# Side-chain changes at the interface of an antibody Fv and a peptidase-domain protein

The target is a Peptidase S24/S26A/S26B/S26C domain-containing protein, or one domain of it: MQNAIAINQPIKTSQMLFGSDNINDFGNRVQSCRMEGDSMQPTIEPCEVVAFVDCGGRALTSGIYVYTMDAFGRPCLFIKRIEPLADGSLKIISDNHHYETFTLNTDELKDIKIHGRVVASLAVRRFV

The starting binder is an antibody Fv: VH: QVQLVQSGAEVKKPGASVKVSCKASGYTFTSFRMHWVRQAPGQGLEWMGYIDPHDGETKYAQNFQDRVTMTRDTSISTAYMELSRLRSDDTAVYYCARRQPPEFPIIGFHYWGQGTTVTVSS VL: DIVMSQSPSSLSASVGDRVTITCKSSQSLLVSYDGKNLLAWYQQKPGKSPKLLIYWASTLESGVPDRFSGSGSGTDFTLTISSLQPEDFATYYCQQDYDDPTFGQGTKLEIK

The predicted pose of the binder on its target:
């Protein structure tokens, strides 16, 4: 009987973040992006890799979400805590207190695209 | 165009209360916190606190915690600041103010009401 | 609370002069991640509300003439008017947003 260790085999992002036990909970549709700012400190540090899952384009439950909205004359990607409100508005919260909380009403929500709900973050420490 | 229009000047005696209104237009009133700032004659500006108009959540500066009440009426897009147990040193111009949309770190107050003069004298 | 100390308290100048106003905070206003200082400058004319001139210590608000500039970092900040115009005679305030807002006591700029 031979045992072989596969060296340099690619490892899927979901397996790296959640192990094989967690693949069934999130499936193969985990996406990732880089945290580009400090607005979610200390919960998510700058330059962490953020993992998110499809949420049907809607923030139906309280949590951390990835969305795009126009800023500086172009689409920009944001990672924020969102609290859905009874009237369909979304309260947008930065965990960093240097950013003021605001609310988007249902008309304003037509101008944003929600990409997914954040389920994990991974600190990246470079040695080279 | 964001506009913040405040109620008119008031003259009060010590021990009374004053309630200043700030009517917002040109934006979604419930989307942004409304701040209050005062300025005594010949002195600098002093932040008093804010209200979140959607749910009525407030934060008051420590110096005003026991005397200030901030409220709103979302049906008329109006915020209120009430200051009780007035003293002569509460004579000031009272402003409502709002920040620009907060996709970035806090960047000061971009929009100001015209100010409401409150005079407290016996 | 973060104490903001502003100087001078007043000054007189002529049209065309270069004017500087300083502001010192009791704590650093520097945000470590992006290097921004949470300091604003306002202009206020008599009977009027304050008008934002500069935010993040050095960024001009839209519509503010480029003769206004801000500089400094950490605890020491400067507002400069490079060539004074008649409409620039006013009181100027600095304000920090690192914590609950606090303001300098103001600098009154008068015509000589």
């Amino acid at each position: 009987m031979q045992n072989a260790i596969a060296i340099n085999q690619p490892i899927k992002t979901s397996q790296m973040l959640f192990g094989s036990d967690n693949i069934n909970d999130f499936g193969n549709r985990v996406q990732s992006c880089r945290m580009e700012g400090d607005s979610m400190q200390p919960t998510i540090e700058p330059c962490e890799v953020v993992a998110f899952v499809d949420c049907g384009g809607r923030a139906l439950t309280s949590g951390i979400y990835v969305y795009t909205m126009d800023a500086f004359g172009r689409p920009c990607l944001f990672i924020k805590r969102i609290e859905p409100l009874a009237d369909g508005s979304l309260k947008i919260i930065s965990d960093n207190h240097h950013y003021e909380t605001f609310t988007l009403n249902t008309d304003e929500l037509k101008d944003i695209k929600i990409h997914g709900r954040v389920v994990a973050s991974l600190a990246v420490r470079r040695f080279v | 165009q964001v506009q913040l229009v405040q109620s008119g000047a008031e003259v009060k005696k010590p021990g009374a209360s004053v309630k200043v209104s700030c009517k917002a237009s040109g934006y979604t009133f419930t989307s942004f916190r409304m701040h209050w700032v005062r300025q005594a004659p010949g002195q600098g500006l002093e932040w008093m606190g804010y209200i979140d108009p959607h749910d009525g959540e407030t934060k008051y500066a420590q110096n005003f915690q026991d005397r200030v009440t901030m409220t709103r009426d979302t049906s008329i897009s109006t915020a209120y600041m009430e200051l009780s147990r007035l003293r002569s040193d509460d004579t000031a111009v009272y402003y409502c103010a709002r920040r620009q949309p907060p996709e970035f770190p806090i960047i000061g107050f971009h929009y100001w009401g015209q100010g409401t003069t409150v005079t407290v004298s016996s | 609370d973060i104490v903001m100390s502003q100087s001078p308290s007043s000054l007189s100048a002529s049209v065309g002069d270069r004017v500087t106003i300083t502001c010192k905070s009791s704590q650093s206003l520097l945000v470590s991640y992006d290097g921004k200082n949470l300091l604003a400058w306002y202009q206020q004319k008599p009977g009027k509300s304050p008008k934002l001139l500069i935010y993040w210590a050095s960024t001009l608000e839209s519509g503010v003439p480029d003769r206004f500039s801000g500089s400094g970092s950490g605890t020491d900040f400067t507002l400069t008017i490079s060539s004074l115009q008649p409409e620039d005679f006013a009181t100027y305030y600095c304000q920090q947003d690192y914590d609950d807002p606090t303001f300098g006591q103001g600098t009154k700029l008068e015509i000589k």

Numbering is sequential along each chain. All structures here are modeled, so every effect on binding is a prediction rather than a measurement.

The site centers on target H97 to T103, a loop that runs into a strand. Nearby are the target's charged K91 and E108, its nonpolar M69, F72, F78 and L85, and its acidic loop from E36 to D38. Each step makes one mutation in the template, the best design so far, and is compared with it.

## CDR-L1 and CDR-H1 at the target's loops

Step 1 makes light L38->D, replacing a leucine that rests against target H98. Computed binding goes down sharply. The model cannot place the mutant reliably, but the likely cause is a carboxylate where the histidine ring had a nonpolar neighbor.

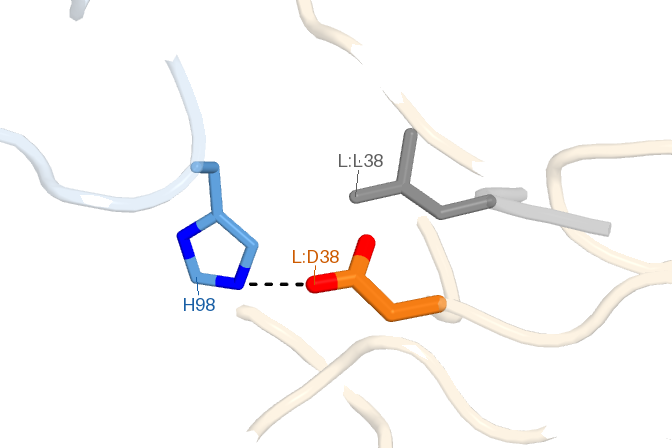
Light L38->D beside target H98, with the old side chain gray, the new one orange and the target blue. In every panel, a dashed line is a polar contact in that particular model; only those that persist from model to model count as bonds in the text.

Heavy R33 lies against target E100, and step 2 tests heavy R33->K. The mutant is far less likely to bind, by the model, and yields no dependable complex. Lysine keeps the charge, which suggests that arginine's reach or flat guanidinium group matters here.

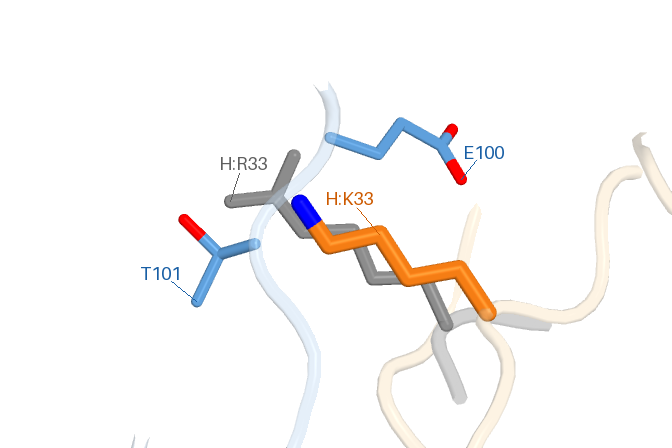
Heavy R33->K with target E100 and T101.

In step 3, light Y33->L replaces a tyrosine that hydrogen-bonds to the backbone of target E36 and covers target G37, D38 and P46. Predicted binding is greatly reduced, and the binding geometry becomes uncertain. Leucine lacks the hydroxyl, and its branched shape probably fits glycine and proline less well than a ring does.

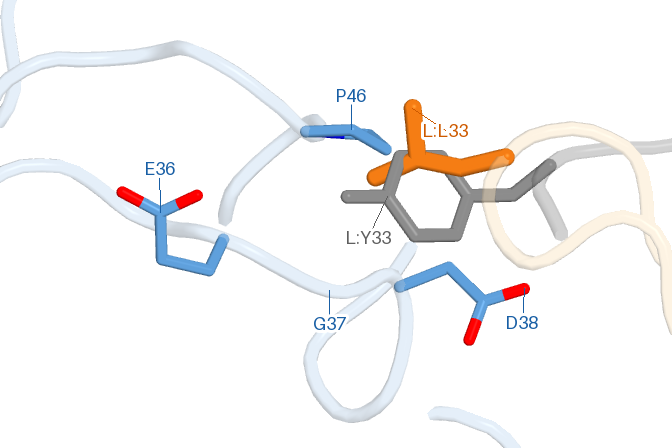
Light Y33->L with target E36, G37, D38 and P46.

## CDR-H3, CDR-H2 and CDR-L1 across the site

Step 4 introduces heavy P105->F where the proline touches target Y99. The mutation is predicted to diminish binding severely. No trustworthy structure shows why, although a bulky, rigid, nonpolar ring may be a poor match for this spot.

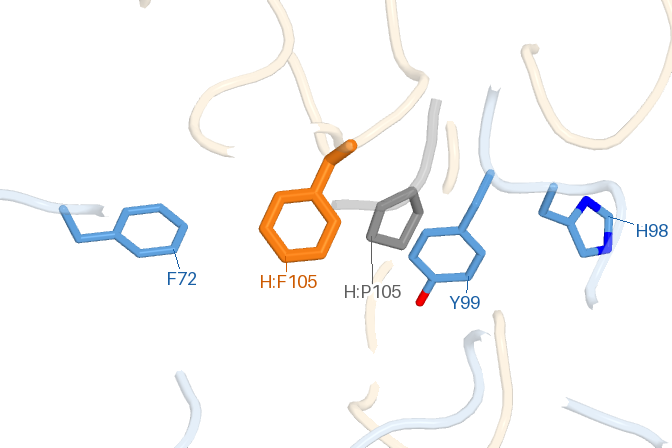
Heavy P105->F with target F72, H98 and Y99.

Heavy D52 forms a salt bridge with target K91, and step 5 makes heavy D52->S. Predicted binding is essentially unchanged, so the template stays. The serine finds no stable partner, and heavy E103 loses contact with target M69. Heavy D55 and E57 also pair with the same lysine and probably cover the loss.

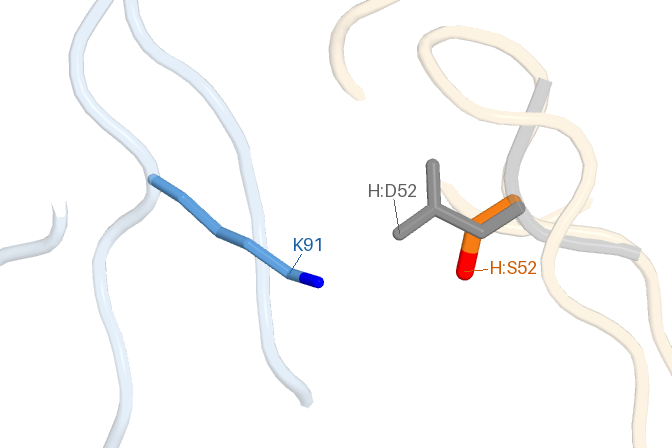
Heavy D52->S with target K91.

Step 6, light Y33->Q, revisits the tyrosine that meets target E36 to D38 and P46. Computed binding goes down steeply, leaving no reliable placement. Glutamine can donate hydrogen bonds and leucine offers nonpolar surface, yet neither substitutes, so the aromatic ring, perhaps together with its hydroxyl, appears important.

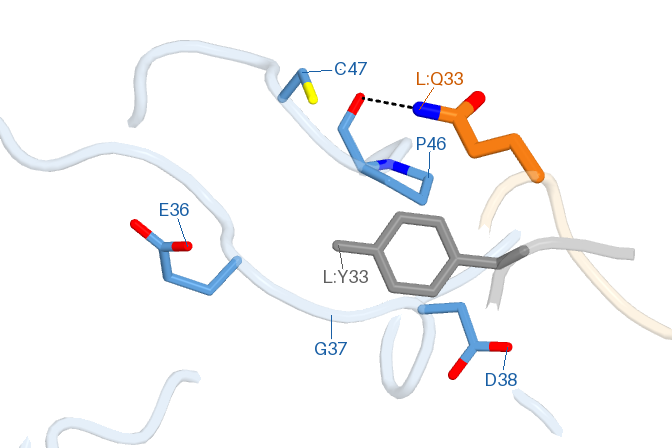
Light Y33->Q with target E36, G37, D38, P46 and C47.

Heavy I106->V, in step 7, shortens a residue that leans on target H98 and shares a backbone hydrogen bond with it. By the model, the mutant is about as likely to bind as the template, and it is not kept. Valine preserves both interactions, though heavy E103 again parts from target M69. Isoleucine's extra carbon seems to add little.

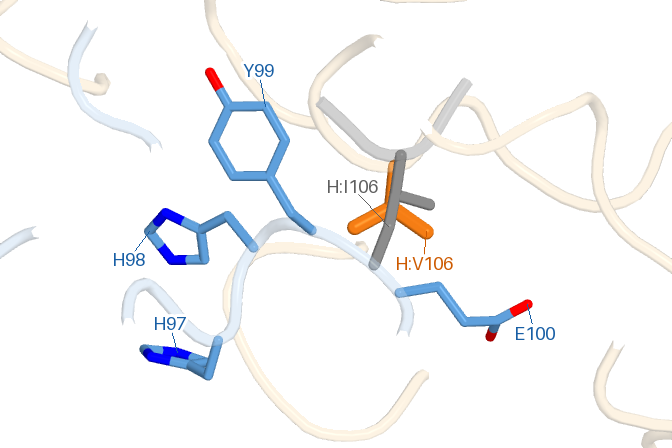
Heavy I106->V with target H97, H98, Y99 and E100.

## CDR-H1 and CDR-H2 along the target's strands

Step 8 makes heavy S31->N. The serine hydrogen-bonds to the backbone of target T103 through both its own backbone and its hydroxyl, and also bonds to target E108. Computed binding holds roughly level, and the template stays. Asparagine retains the backbone pairing and the bond to target E108, and its close contact with target T103 may offset the lost hydroxyl bond.

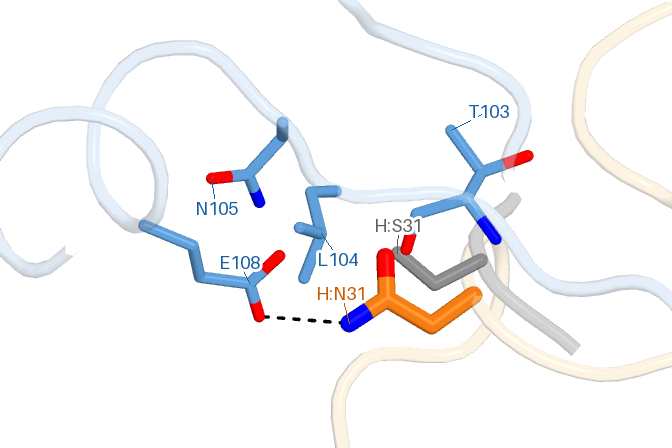
Heavy S31->N with target T103, L104, N105 and E108.

With heavy D52->V, step 9 returns to the aspartate paired with target K91. Predicted binding is about the same, and the mutation is not carried forward. Valine, like serine, makes no lasting target contact, supporting the idea that this salt bridge is dispensable while its acidic neighbors remain.

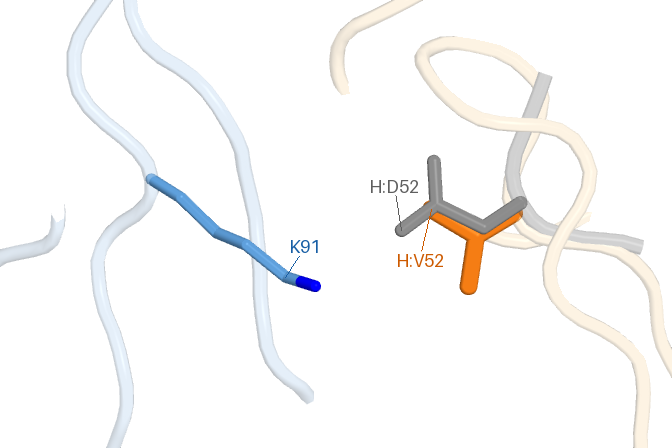
Heavy D52->V with target K91.

Heavy H54 sits against target L85 and T103 and hydrogen-bonds to target D87. Step 10, heavy H54->W, is predicted to diminish binding. Tryptophan keeps these interactions and also presses against target D87, so the contacts alone do not explain the decline. The larger ring may fit less comfortably.

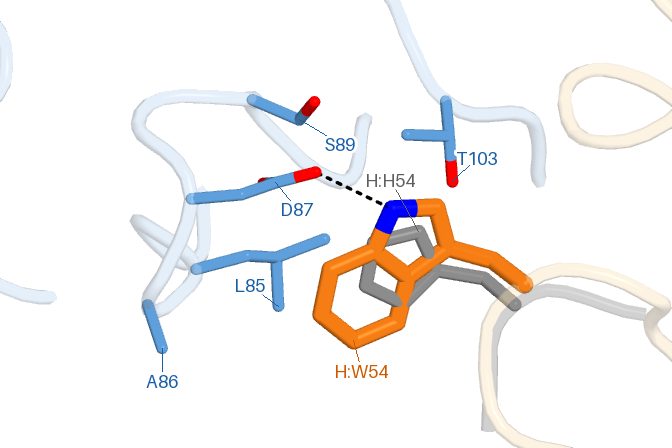
Heavy H54->W with target L85, A86, D87, S89 and T103.

Step 11 applies heavy S31->L to the serine bonded to target T103 and E108. Computed binding goes down. Leucine keeps the backbone pairing and touches target T103 and N105, but both side-chain hydrogen bonds disappear, as does the contact of heavy E103 with target M69. The bond to target E108 is probably the loss that matters, since the tolerated asparagine retains it.

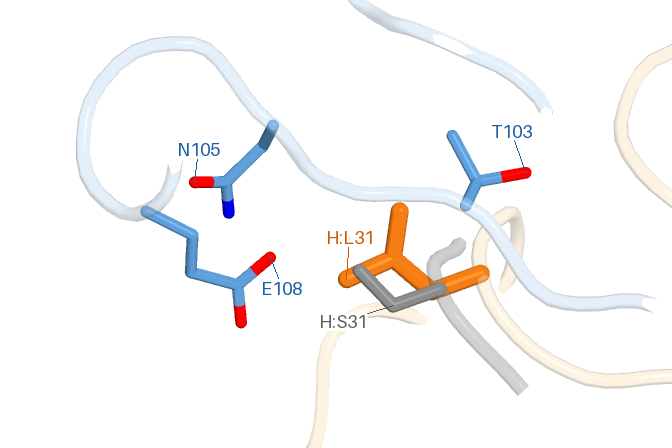
Heavy S31->L with target T103, N105 and E108.

In step 12, heavy H54->Y replaces the histidine that meets target L85, D87 and T103. Predicted binding is reduced. Tyrosine makes the same contacts as tryptophan, while CDR-H3 shifts: heavy I106 leans on target E100 instead of H98, heavy P102 leaves target E100, and heavy E103 leaves target M69. Both larger rings fare worse, suggesting a preference for histidine's compact size.

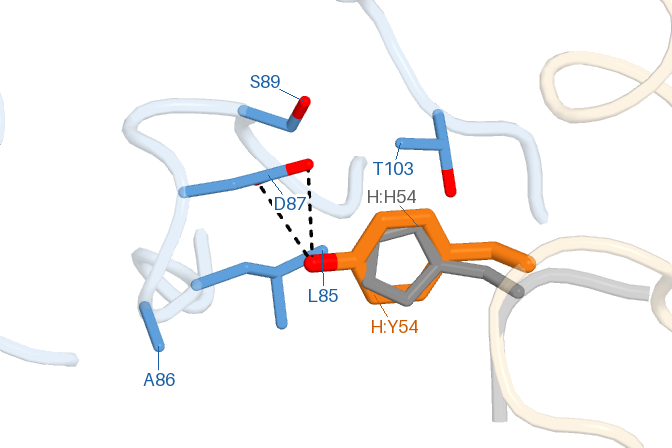
Heavy H54->Y with target L85, A86, D87, S89 and T103.

## CDR-L3 and CDR-H3 around the central segment

Light Y98 lies against target H98 and hydrogen-bonds to it through the backbone. Step 13 makes light Y98->L, and the result is much less likely to bind, by the model. No clear bound arrangement emerges. Leucine has the same backbone groups, so the tyrosine side chain probably helps seat the histidine or shape the loop.

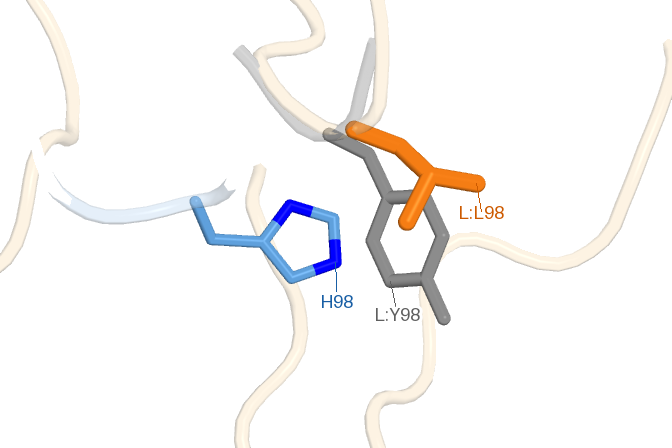
Light Y98->L with target H98.

Step 14 introduces heavy P102->R at a proline in contact with target E100 and F102. Predicted binding is improved, and the mutant becomes the template. Arginine gives up target E100, stays against target F102 and forms a salt bridge with target E108. Heavy E103 also gains a hydrogen bond to target Y67. The long side chain probably helps by preserving nonpolar contact while carrying a positive charge to an acid beyond proline's reach.

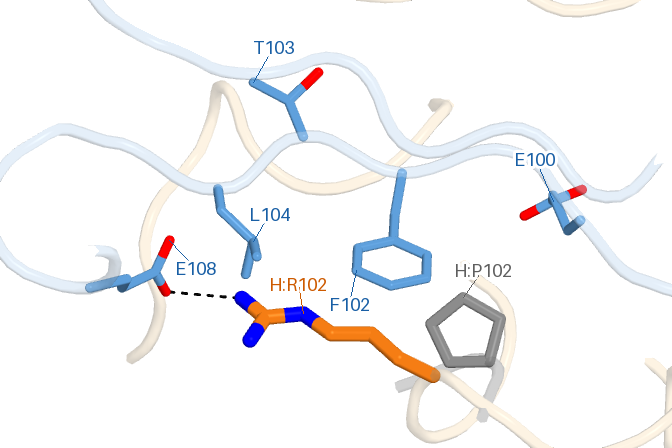
Heavy P102->R with target E100, F102, T103, L104 and E108.

On this template, step 15 makes heavy R99->P, replacing an arginine that lies along target E100 and forms a salt bridge with it. Computed binding goes down drastically, and the complex cannot be modeled with confidence. Losing the charge partner of target E100 is a likely cause, though proline may also distort the base of CDR-H3.

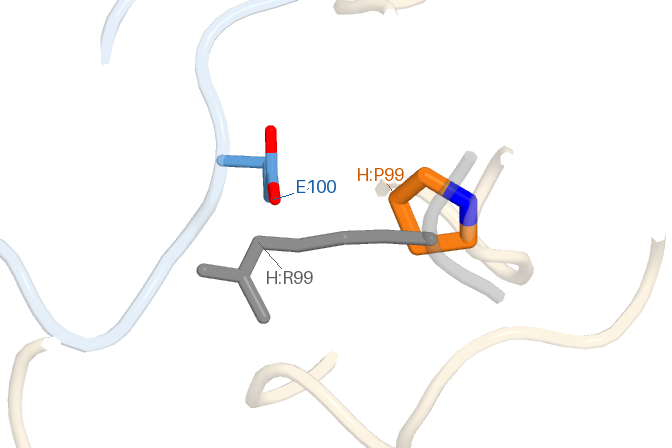
Heavy R99->P with target E100.

Step 16 tests heavy P105->K at the proline that touches target Y99. The mutation is predicted to boost binding and is kept. Lysine lies against target H98 and Y99 and forms a salt bridge with target D38, while heavy I106 gains contact with target Y99. The contrast with phenylalanine, tested on the earlier template, suggests that a flexible, positively charged side chain suits this position near the acidic loop.

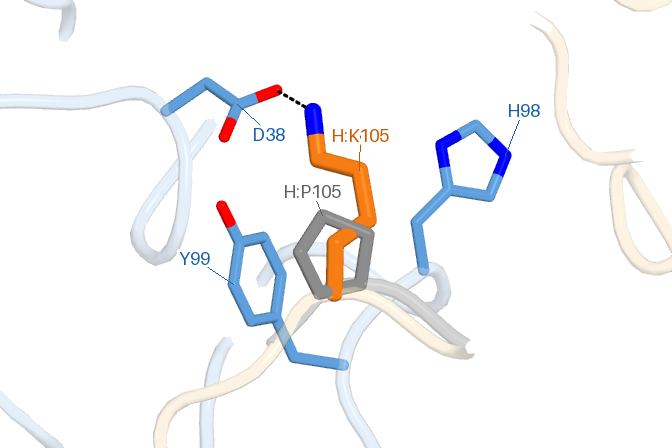
Heavy P105->K with target D38, H98 and Y99.

## The whole interface

The best design overall carries heavy P102->R and heavy P105->K: VH: QVQLVQSGAEVKKPGASVKVSCKASGYTFTSFRMHWVRQAPGQGLEWMGYIDPHDGETKYAQNFQDRVTMTRDTSISTAYMELSRLRSDDTAVYYCARRQPREFKIIGFHYWGQGTTVTVSS VL: DIVMSQSPSSLSASVGDRVTITCKSSQSLLVSYDGKNLLAWYQQKPGKSPKLLIYWASTLESGVPDRFSGSGSGTDFTLTISSLQPEDFATYYCQQDYDDPTFGQGTKLEIK

Its predicted binding is greatly improved over the start, and its interface is modeled with confidence. Alongside the salt bridges of the mutated residues, heavy E103 pairs with target K80 and heavy R33 hydrogen-bonds to target T101. A starting hydrogen bond from heavy T28 to target E108 is no longer seen.

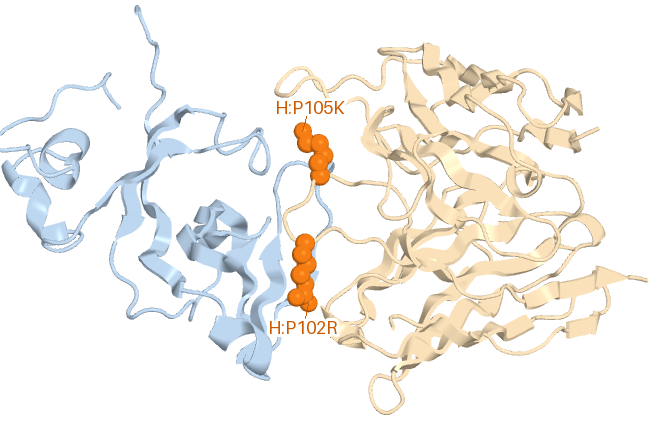
The final complex, with the target pale blue, the binder pale orange and the side chains of heavy R102 and K105 as orange spheres.

The predictions favor a binder that meets this target's acids with long, positive side chains: heavy R99 at target E100, heavy R102 at target E108 and heavy K105 at target D38. Charge alone appears insufficient at heavy 33, where arginine is strongly preferred to lysine. On the light chain, they favor tyrosine at 33 over the acidic loop, with leucine at 38 and tyrosine at 98 against target H98. Along the strands, they favor histidine at heavy 54 and a small hydrogen-bonding residue, serine or asparagine, at heavy 31. Heavy 52 tolerates serine or valine, and heavy 106 tolerates valine.

By the model, the changes to avoid are leucine or glutamine at light 33, aspartate at light 38, leucine at light 98 or heavy 31, lysine at heavy 33, larger rings at heavy 54, proline at heavy 99 and phenylalanine at heavy 105.